# Side-chain replacements in an antibody Fv against CopZ

The target was the bacterial copper chaperone CopZ.

Target sequence: MKSQIHLCQADIPTEILVFKTNLATKKRGKAAGHILNQNSSIVEWSIDMEDIDNVLRIVTSGNISEYQIIKMLRTNGFLCEILLD

Starting heavy and light chains, each numbered sequentially: VH: DVQLQESGPSLVKPSQTLSLTCSVTGDVDPRSHGSWIRKFPGNRLEYMGYVTYSGSTNYNPSLKSRISITRDTSKNQYYLDLNSVTTEDTATYYCANRGLKYWGQGTLVTVSA VL: DIVLTQSPATLSVTPGNSVSLSCRASQSVRFRLHWYQQKSHESPRLLIKYDYFPLSGIPSRFRGRGRGTRFRLSINSVETEDFGMYFCQQSSSSPLTFGGGTKLEIK

Co-folded model of the target and the binder:
Amino acid sequence: MKSQIHLCQADIPTEILVFKTNLATKKRGKAAGHILNQNSSIVEWSIDMEDIDNVLRIVTSGNISEYQIIKMLRTNGFLCEILLD
Amino acid sequence: DVQLQESGPSLVKPSQTLSLTCSVTGDVDPRSHGSWIRKFPGNRLEYMGYVTYSGSTNYNPSLKSRISITRDTSKNQYYLDLNSVTTEDTATYYCANRGLKYWGQGTLVTVSA
Amino acid sequence: DIVLTQSPATLSVTPGNSVSLSCRASQSVRFRLHWYQQKSHESPRLLIKYDYFPLSGIPSRFRGRGRGTRFRLSINSVETEDFGMYFCQQSSSSPLTFGGGTKLEIK
């Protein structure tokens, strides 16, 4: 994991972006993770494969949008959409 | 690694101002916000507020009329002033930074006549 | 204010057994739930940020689960160094708030 300079929750320069996906298997999760790891604006990510929505959580440095993540994953054959809570 | 240490009086009389200093040493990041948190008897934690690297502040509304958080970047210090204290302000006071990743050891302040 | 309710208040466990600590929020914390450990005579230690992400150096036996208003911290095979207080904290809405804590103690 890359070091984060600012981790105060009230002023954190990072954002969390959350998606509904079809990343339901370890194989799909590993493949998607490889793609995500290539982007320097993505600080870290986690997939809850047992959640009904296969929730993908992404911590970003703020230089990447939800749309860009969705496009990146969809271009590589994965379903990805914004998860409304 | 970063080290934070609270300092100040351990006993304050009602109606006085509680004043504490947080000193930061080690791998200091001047862009980090300085936060204050207190723990009451009975293990209840309360987030008090923060000061940004530029001096802007954000305070818990329950304390807004009594609290002041400031900093001196050249000394790597944050400051807490809490006015008009009562016995209900008796608590262990912590400073923290980097998203509450690093905490001081805490200092017990007792408010008693 | 968002109220975080932790249960149970005290949890007694024999080392080697696994436990699960509950945190319930009065409204959605929008994926901004964090967990802290506080041992006797120590300051709080951030364990897990943003529901799921352990900080560097946190043993893999600690895992966060849940979303929205219902969260759990699991500790697989509790070790003697794990005893102490555990707090959840939300950063979705100002003011930041903490749960009342769960005391994990030796059975």

Every structure and outcome here came from computational prediction, and none was measured in an experiment.

## The light chain's CDR-L2 loop

The first round tried light P54E, replacing a proline that had no steady contact with the target. The replacement was predicted to destabilize the complex greatly, and the starting design remained the reference, the best design so far against which a variant was judged. No reliable binding arrangement emerged for the variant. Contacts did not explain this, although proline restricts the backbone and may have held the neighbouring residues of the loop in place.

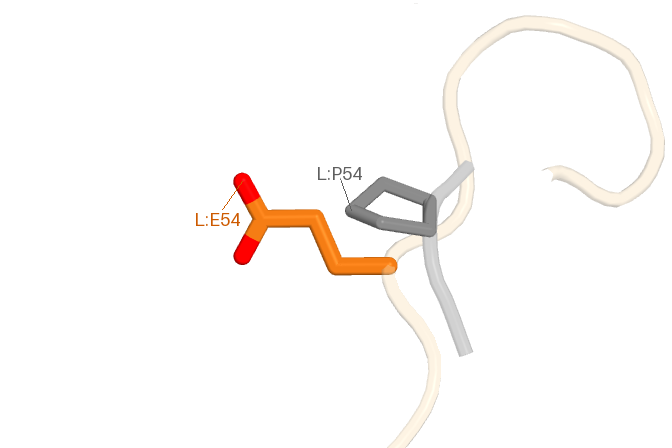
Light P54E laid onto the earlier design's pose, with the old side chain gray and the new one orange; target residues, blue in close-ups, are too distant to be drawn here. In every panel, a dashed line is a polar contact in that particular model; some don't hold up in repeat predictions, and the text doesn't count them.

Next came light Y52I. Light Tyr52 had rested against the target's Ser46, Asp48 and Arg57 and formed a hydrogen bond to Asp48. Predicted affinity increased, and this variant became the reference. Light Ile52 kept the packing against target Arg57 and made a backbone hydrogen bond to target Lys2, while the contacts with Ser46 and Asp48 disappeared. A compact, branched side chain probably fitted beside Arg57 better than a ring did, even at the cost of the tyrosine's hydrogen bond.

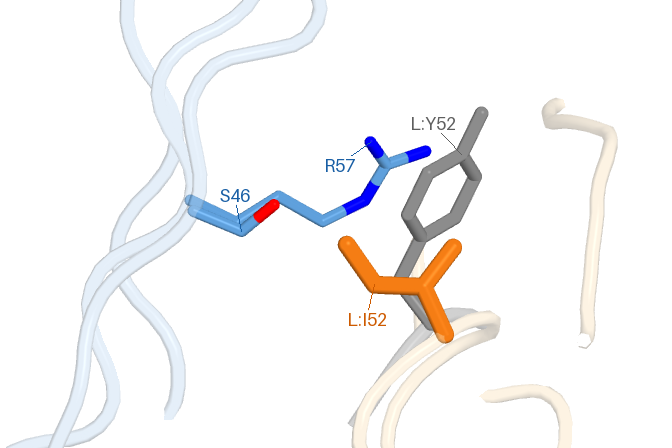
Light Y52I with target Ser46 and Arg57, the old binder laid onto the new pose.

Light I52F then put a ring without a hydroxyl in place of the isoleucine that touched target Lys2 and Arg57. Upon this replacement, the modelled complex formed less readily, so isoleucine stayed. Light Phe52 lay against target Ser46, Asp48 and Arg57, much as tyrosine had, and the bond to Lys2 was lost. The binder also shifted: heavy Ser32, Arg98 and Gly99 gained hydrogen bonds to target Asp11, and heavy Asp27 no longer sat near that like charge. These apparent gains did not rescue the variant, which suggested that the ring itself was a poorer fit.

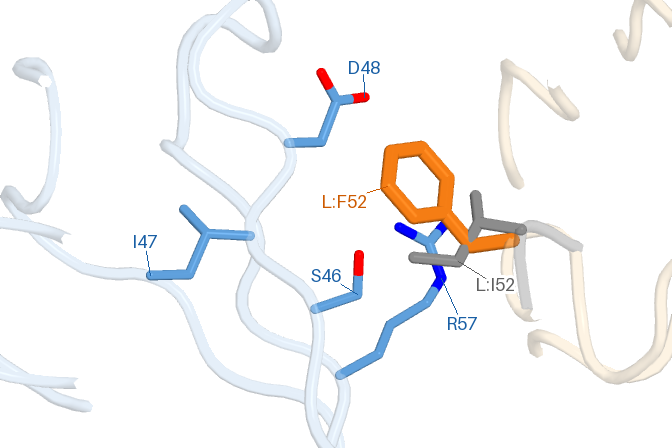
Light I52F with target Ser46, Ile47, Asp48 and Arg57, the old binder laid onto the new pose.

The following round made light Y50R, at a tyrosine that lay against Ile16 and Val59 on the target's strands. The computed outcome was a strongly destabilized complex, and the tyrosine was kept. The variant could not be placed on the target with confidence. Isoleucine and valine offer a nonpolar surface, which an aromatic ring can cover well, and arginine probably brought a charge there that was costly to bury.

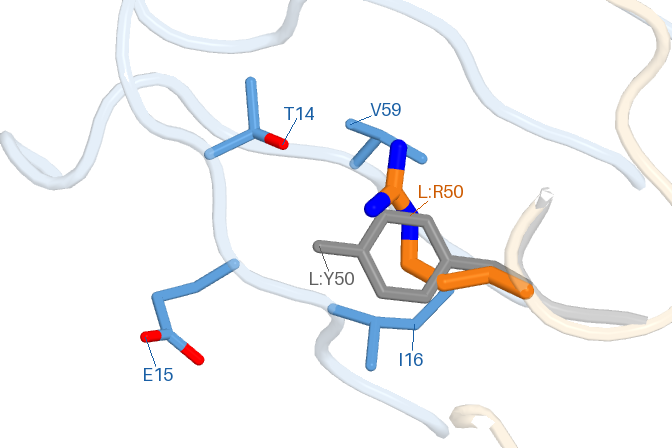
Light Y50R laid onto the earlier design's pose, with target Thr14, Glu15, Ile16 and Val59.

Light I52R returned to the isoleucine that contacted target Lys2 and Arg57. Predicted affinity fell far below that of the reference, and the replacement was dropped. There was no dependable structure from which to read new contacts. Both target neighbours were positively charged, so repulsion was a likely cause, perhaps compounded by arginine's length at a site that had favored a compact residue.

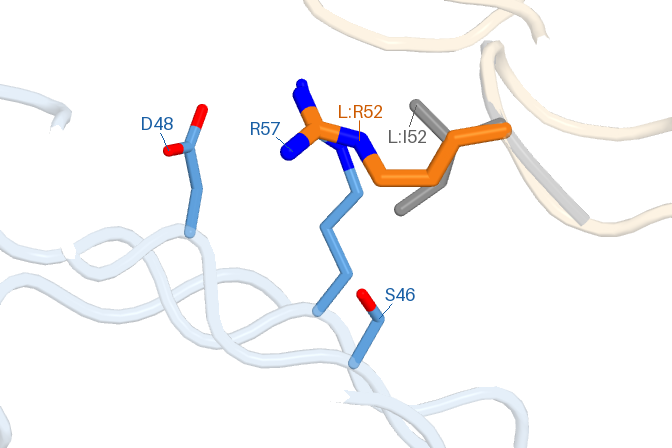
Light I52R laid onto the earlier design's pose, with target Ser46, Asp48 and Arg57.

With light Y50K, lysine replaced the ring covering target Ile16 and Val59. The complex was predicted to form far less readily, and light Tyr50 again stayed. As with arginine, the binding arrangement became uncertain. The two results suggested that this nonpolar patch was ill suited to a flexible, positive side chain, though they could not separate the cost of adding charge from that of losing the ring.

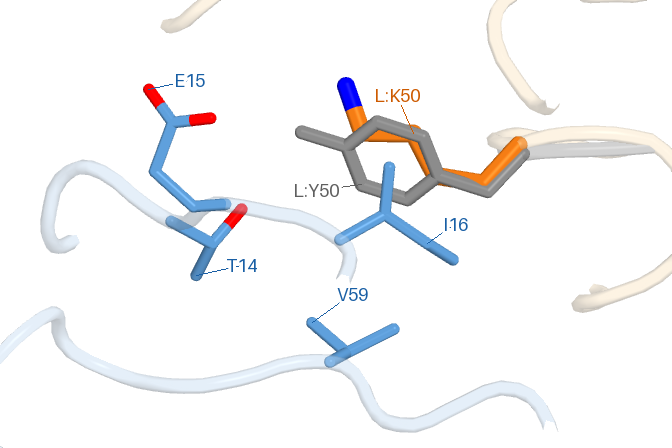
Light Y50K laid onto the earlier design's pose, with target Thr14, Glu15, Ile16 and Val59.

## CDR-L1 and the target's C-terminal end

Light F31Y added a hydroxyl to a phenylalanine nestled against the target's Val18, Leu83 and Asp85. In the prediction this greatly destabilized the complex, and the reference was unchanged. The variant had no trustworthy placement on CopZ. The ring may have occupied a snug, largely nonpolar site, where a hydroxyl would lack room or give up water without finding a good partner.

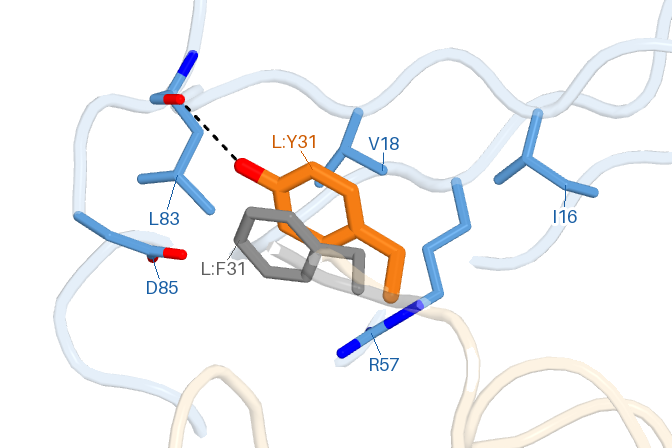
Light F31Y with target Ile16, Val18, Arg57, Leu83 and Asp85.

Light F31W exchanged the same phenylalanine, with its contacts to target Val18, Leu83 and Asp85, for tryptophan. Expected affinity decreased sharply relative to the reference, so phenylalanine was retained. Again no convincing complex was obtained. Tyrosine and tryptophan are both larger than phenylalanine and both carry a polar group, so being aromatic seemed insufficient here without the matching size and nonpolar edge.

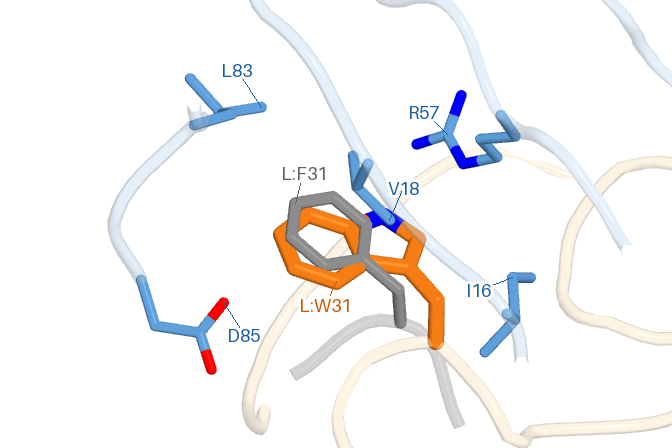
Light F31W with target Ile16, Val18, Arg57, Leu83 and Asp85.

The next replacement, light S28N, changed a serine that was hydrogen-bonded to target Asp85. The modelled complex formed much less readily, and serine stayed. The new contacts could not be established. Asparagine can also form hydrogen bonds, but its amide is bulkier and reaches farther than serine's hydroxyl, so it may have been unable to reproduce a short contact with the end of the target chain.

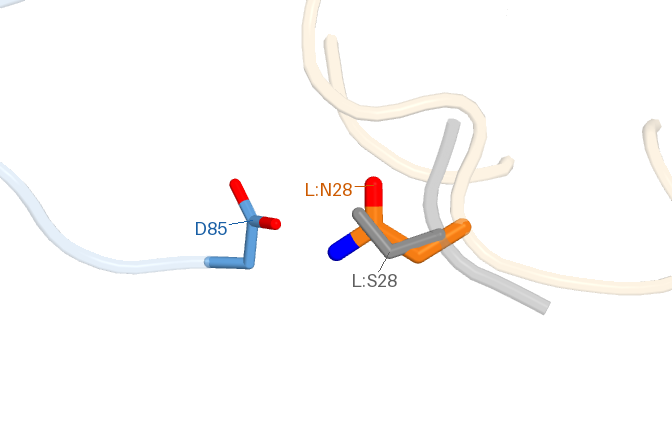
Light S28N with target Asp85.

## CDR-L2 beside target Arg57

Light I52W placed tryptophan where isoleucine had leaned on target Arg57 and made its backbone bond to target Lys2. The outcome was a large predicted destabilization, and light Ile52 was carried forward. No well-defined binding arrangement was found. Tyrosine, phenylalanine, arginine and tryptophan had now all fared worse than isoleucine, and all are larger, which pointed to limited room at this position.

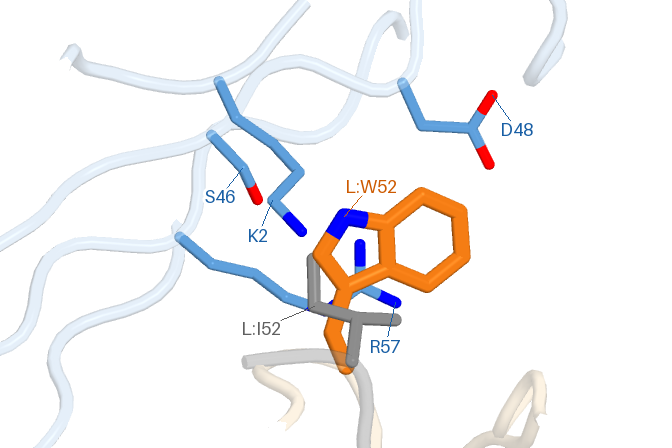
Light I52W with target Lys2, Ser46, Asp48 and Arg57.

## The target's N-terminal loop

Heavy R98I altered a CDR-H3 arginine that both packed against target Asp11 and formed a salt bridge with it. Predicted affinity increased greatly, and the variant, which also carried light Y52I, became the reference. Heavy Ile98 still touched Asp11, though the salt bridge was gone. Elsewhere, heavy Asp27 was no longer close to the like charge of target Asp11, and light Arg67 gained a salt bridge to target Asp85.

An exposed salt bridge often contributes little, because water already satisfies both charges. The shorter isoleucine may have let the binder settle into better charge pairing across the interface. Relief of the heavy Asp27 repulsion was probably not the whole explanation, since light I52F had brought the same relief without a net benefit.

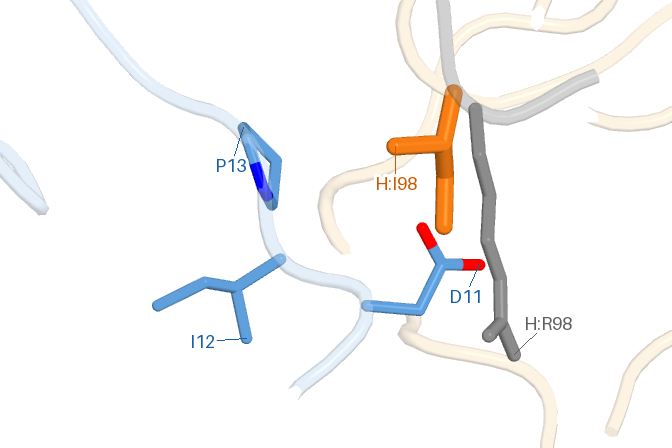
Heavy R98I with target Asp11, Ile12 and Pro13.

Light S56T added a methyl group to a CDR-L2 serine that only grazed target Leu7. Upon this replacement, the complex was predicted to form about as readily as before, and the reference kept its serine. Light Thr56 did pack against Leu7, but that small nonpolar contact was apparently too peripheral to matter.

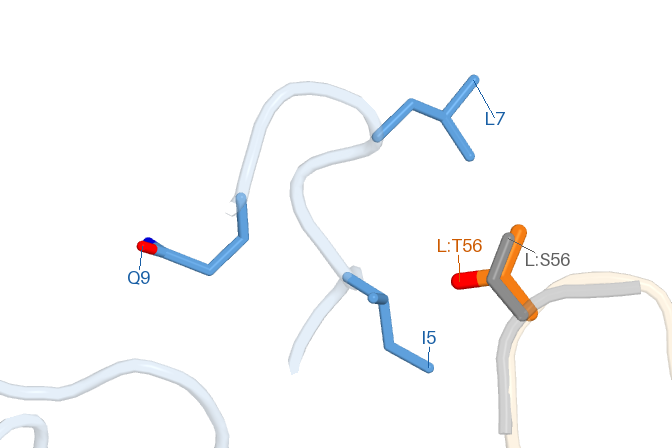
Light S56T with target Ile5, Leu7 and Gln9.

Heavy I98K put a positive charge back where isoleucine rested on target Asp11. It destabilized the modelled complex, and heavy Ile98 stayed. Despite its complementary charge, the lysine made no lasting contact with the target, and heavy Tyr102 also lost its packing against Asp11. Together with the arginine result, this suggested that a compact hydrophobic residue supported the local packing better than a long, flexible, charged one.

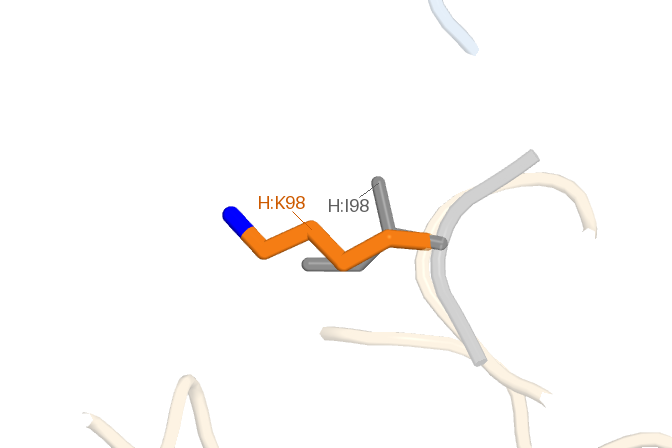
Heavy I98K, the old binder laid onto the new pose, with no target residue near enough to be drawn.

Heavy R31L replaced a CDR-H1 arginine that lay against target Pro13. Computed affinity dropped steeply relative to the reference, and arginine was retained. The variant's position on the target was unresolved, and the packing contact alone did not explain so large a loss. Arginine's reach or its flat, charged tip may have been needed here. Exchanging arginine for a hydrophobic residue, helpful at heavy position 98, was evidently no general rule.

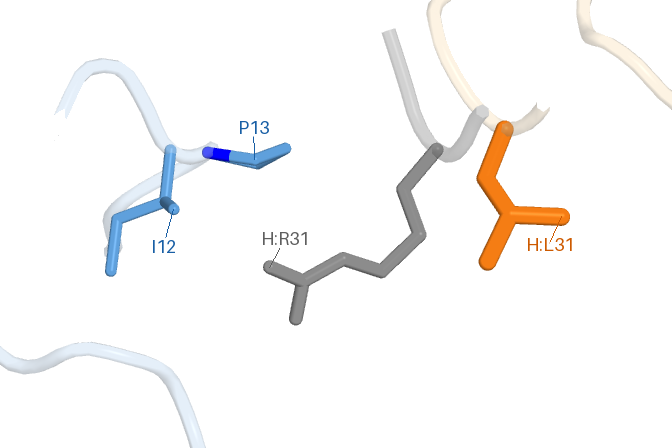
Heavy R31L laid onto the earlier design's pose, with target Ile12 and Pro13.

Light S56D introduced a negative charge at the serine that brushed target Leu7. The complex was expected to form about as readily as the reference, and the replacement was not adopted. Light Asp56 had no persistent contact with the target. Since neither threonine's added packing nor aspartate's charge made a clear difference, this position probably lay at a tolerant, water-exposed edge.

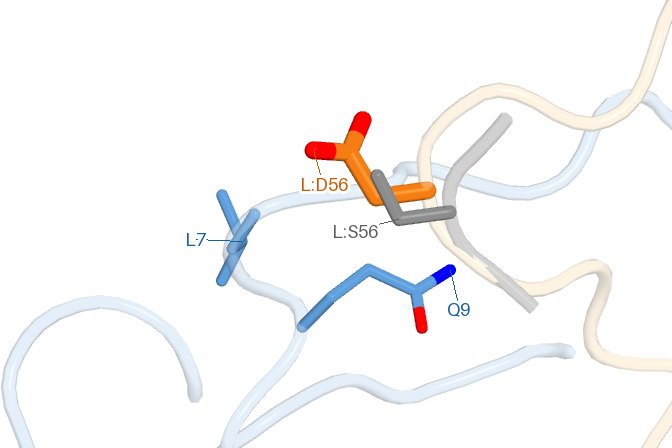
Light S56D with target Leu7 and Gln9.

## The interface as a whole

The best design combined light Y52I and heavy R98I. It was predicted to bind far better than the starting design, and its interface was modelled with confidence.

Final sequences: VH: DVQLQESGPSLVKPSQTLSLTCSVTGDVDPRSHGSWIRKFPGNRLEYMGYVTYSGSTNYNPSLKSRISITRDTSKNQYYLDLNSVTTEDTATYYCANIGLKYWGQGTLVTVSA VL: DIVLTQSPATLSVTPGNSVSLSCRASQSVRFRLHWYQQKSHESPRLLIKYDIFPLSGIPSRFRGRGRGTRFRLSINSVETEDFGMYFCQQSSSSPLTFGGGTKLEIK

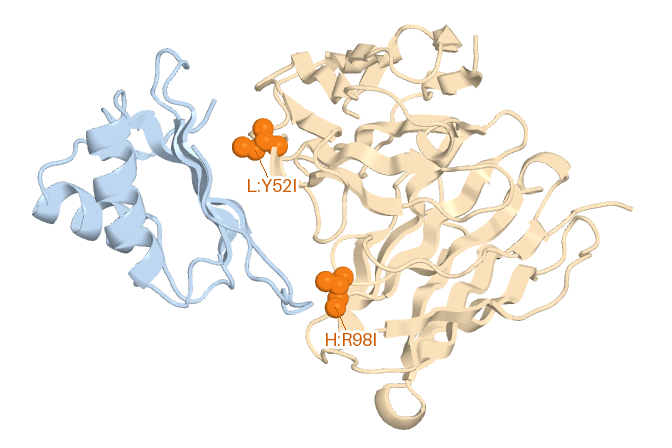
The whole final complex, with the target pale blue, the binder pale orange and the side chains that differ from the start as orange spheres.

The predictions favored a binder whose light chain covered the target's strands with closely fitted side chains. Light Phe31 lay against target Val18, Arg57, Leu83 and Asp85, and was preferred to both larger aromatics. Light Tyr50 covered target Ile16 and Val59 and, in the final complex, formed hydrogen bonds to Thr14. Light position 52 did best with a compact isoleucine beside target Arg57, and light position 28 with a small serine bonded to the backbone of target Asp85.

Other light-chain contacts were never varied, so their importance remained untested. Light Phe53 spread over target Glu44, Trp45, Ser46, Arg57 and Val59, light Arg32 touched target Ile16, and light Gly66 made a backbone hydrogen bond to target Arg57. Salt bridges joined light Lys49 to target Glu44, light Asp51 to target Arg57, and light Arg67 to target Asp51, Asp53 and Asp85.

Along the target's N-terminal loop, the predictions favored isoleucine at heavy position 98, packing against target Asp11 along with heavy Tyr102, and arginine over leucine at heavy position 31, against target Pro13. Light position 56 was indifferent to the replacements tried. The changes to avoid were long positive side chains at light 50, light 52 or heavy 98, added bulk at light 28, 31 or 52, and glutamate in place of light Pro54. Overall, the predictions for CopZ favored side chains sized to their sites over ones that merely offered another contact or an opposite charge.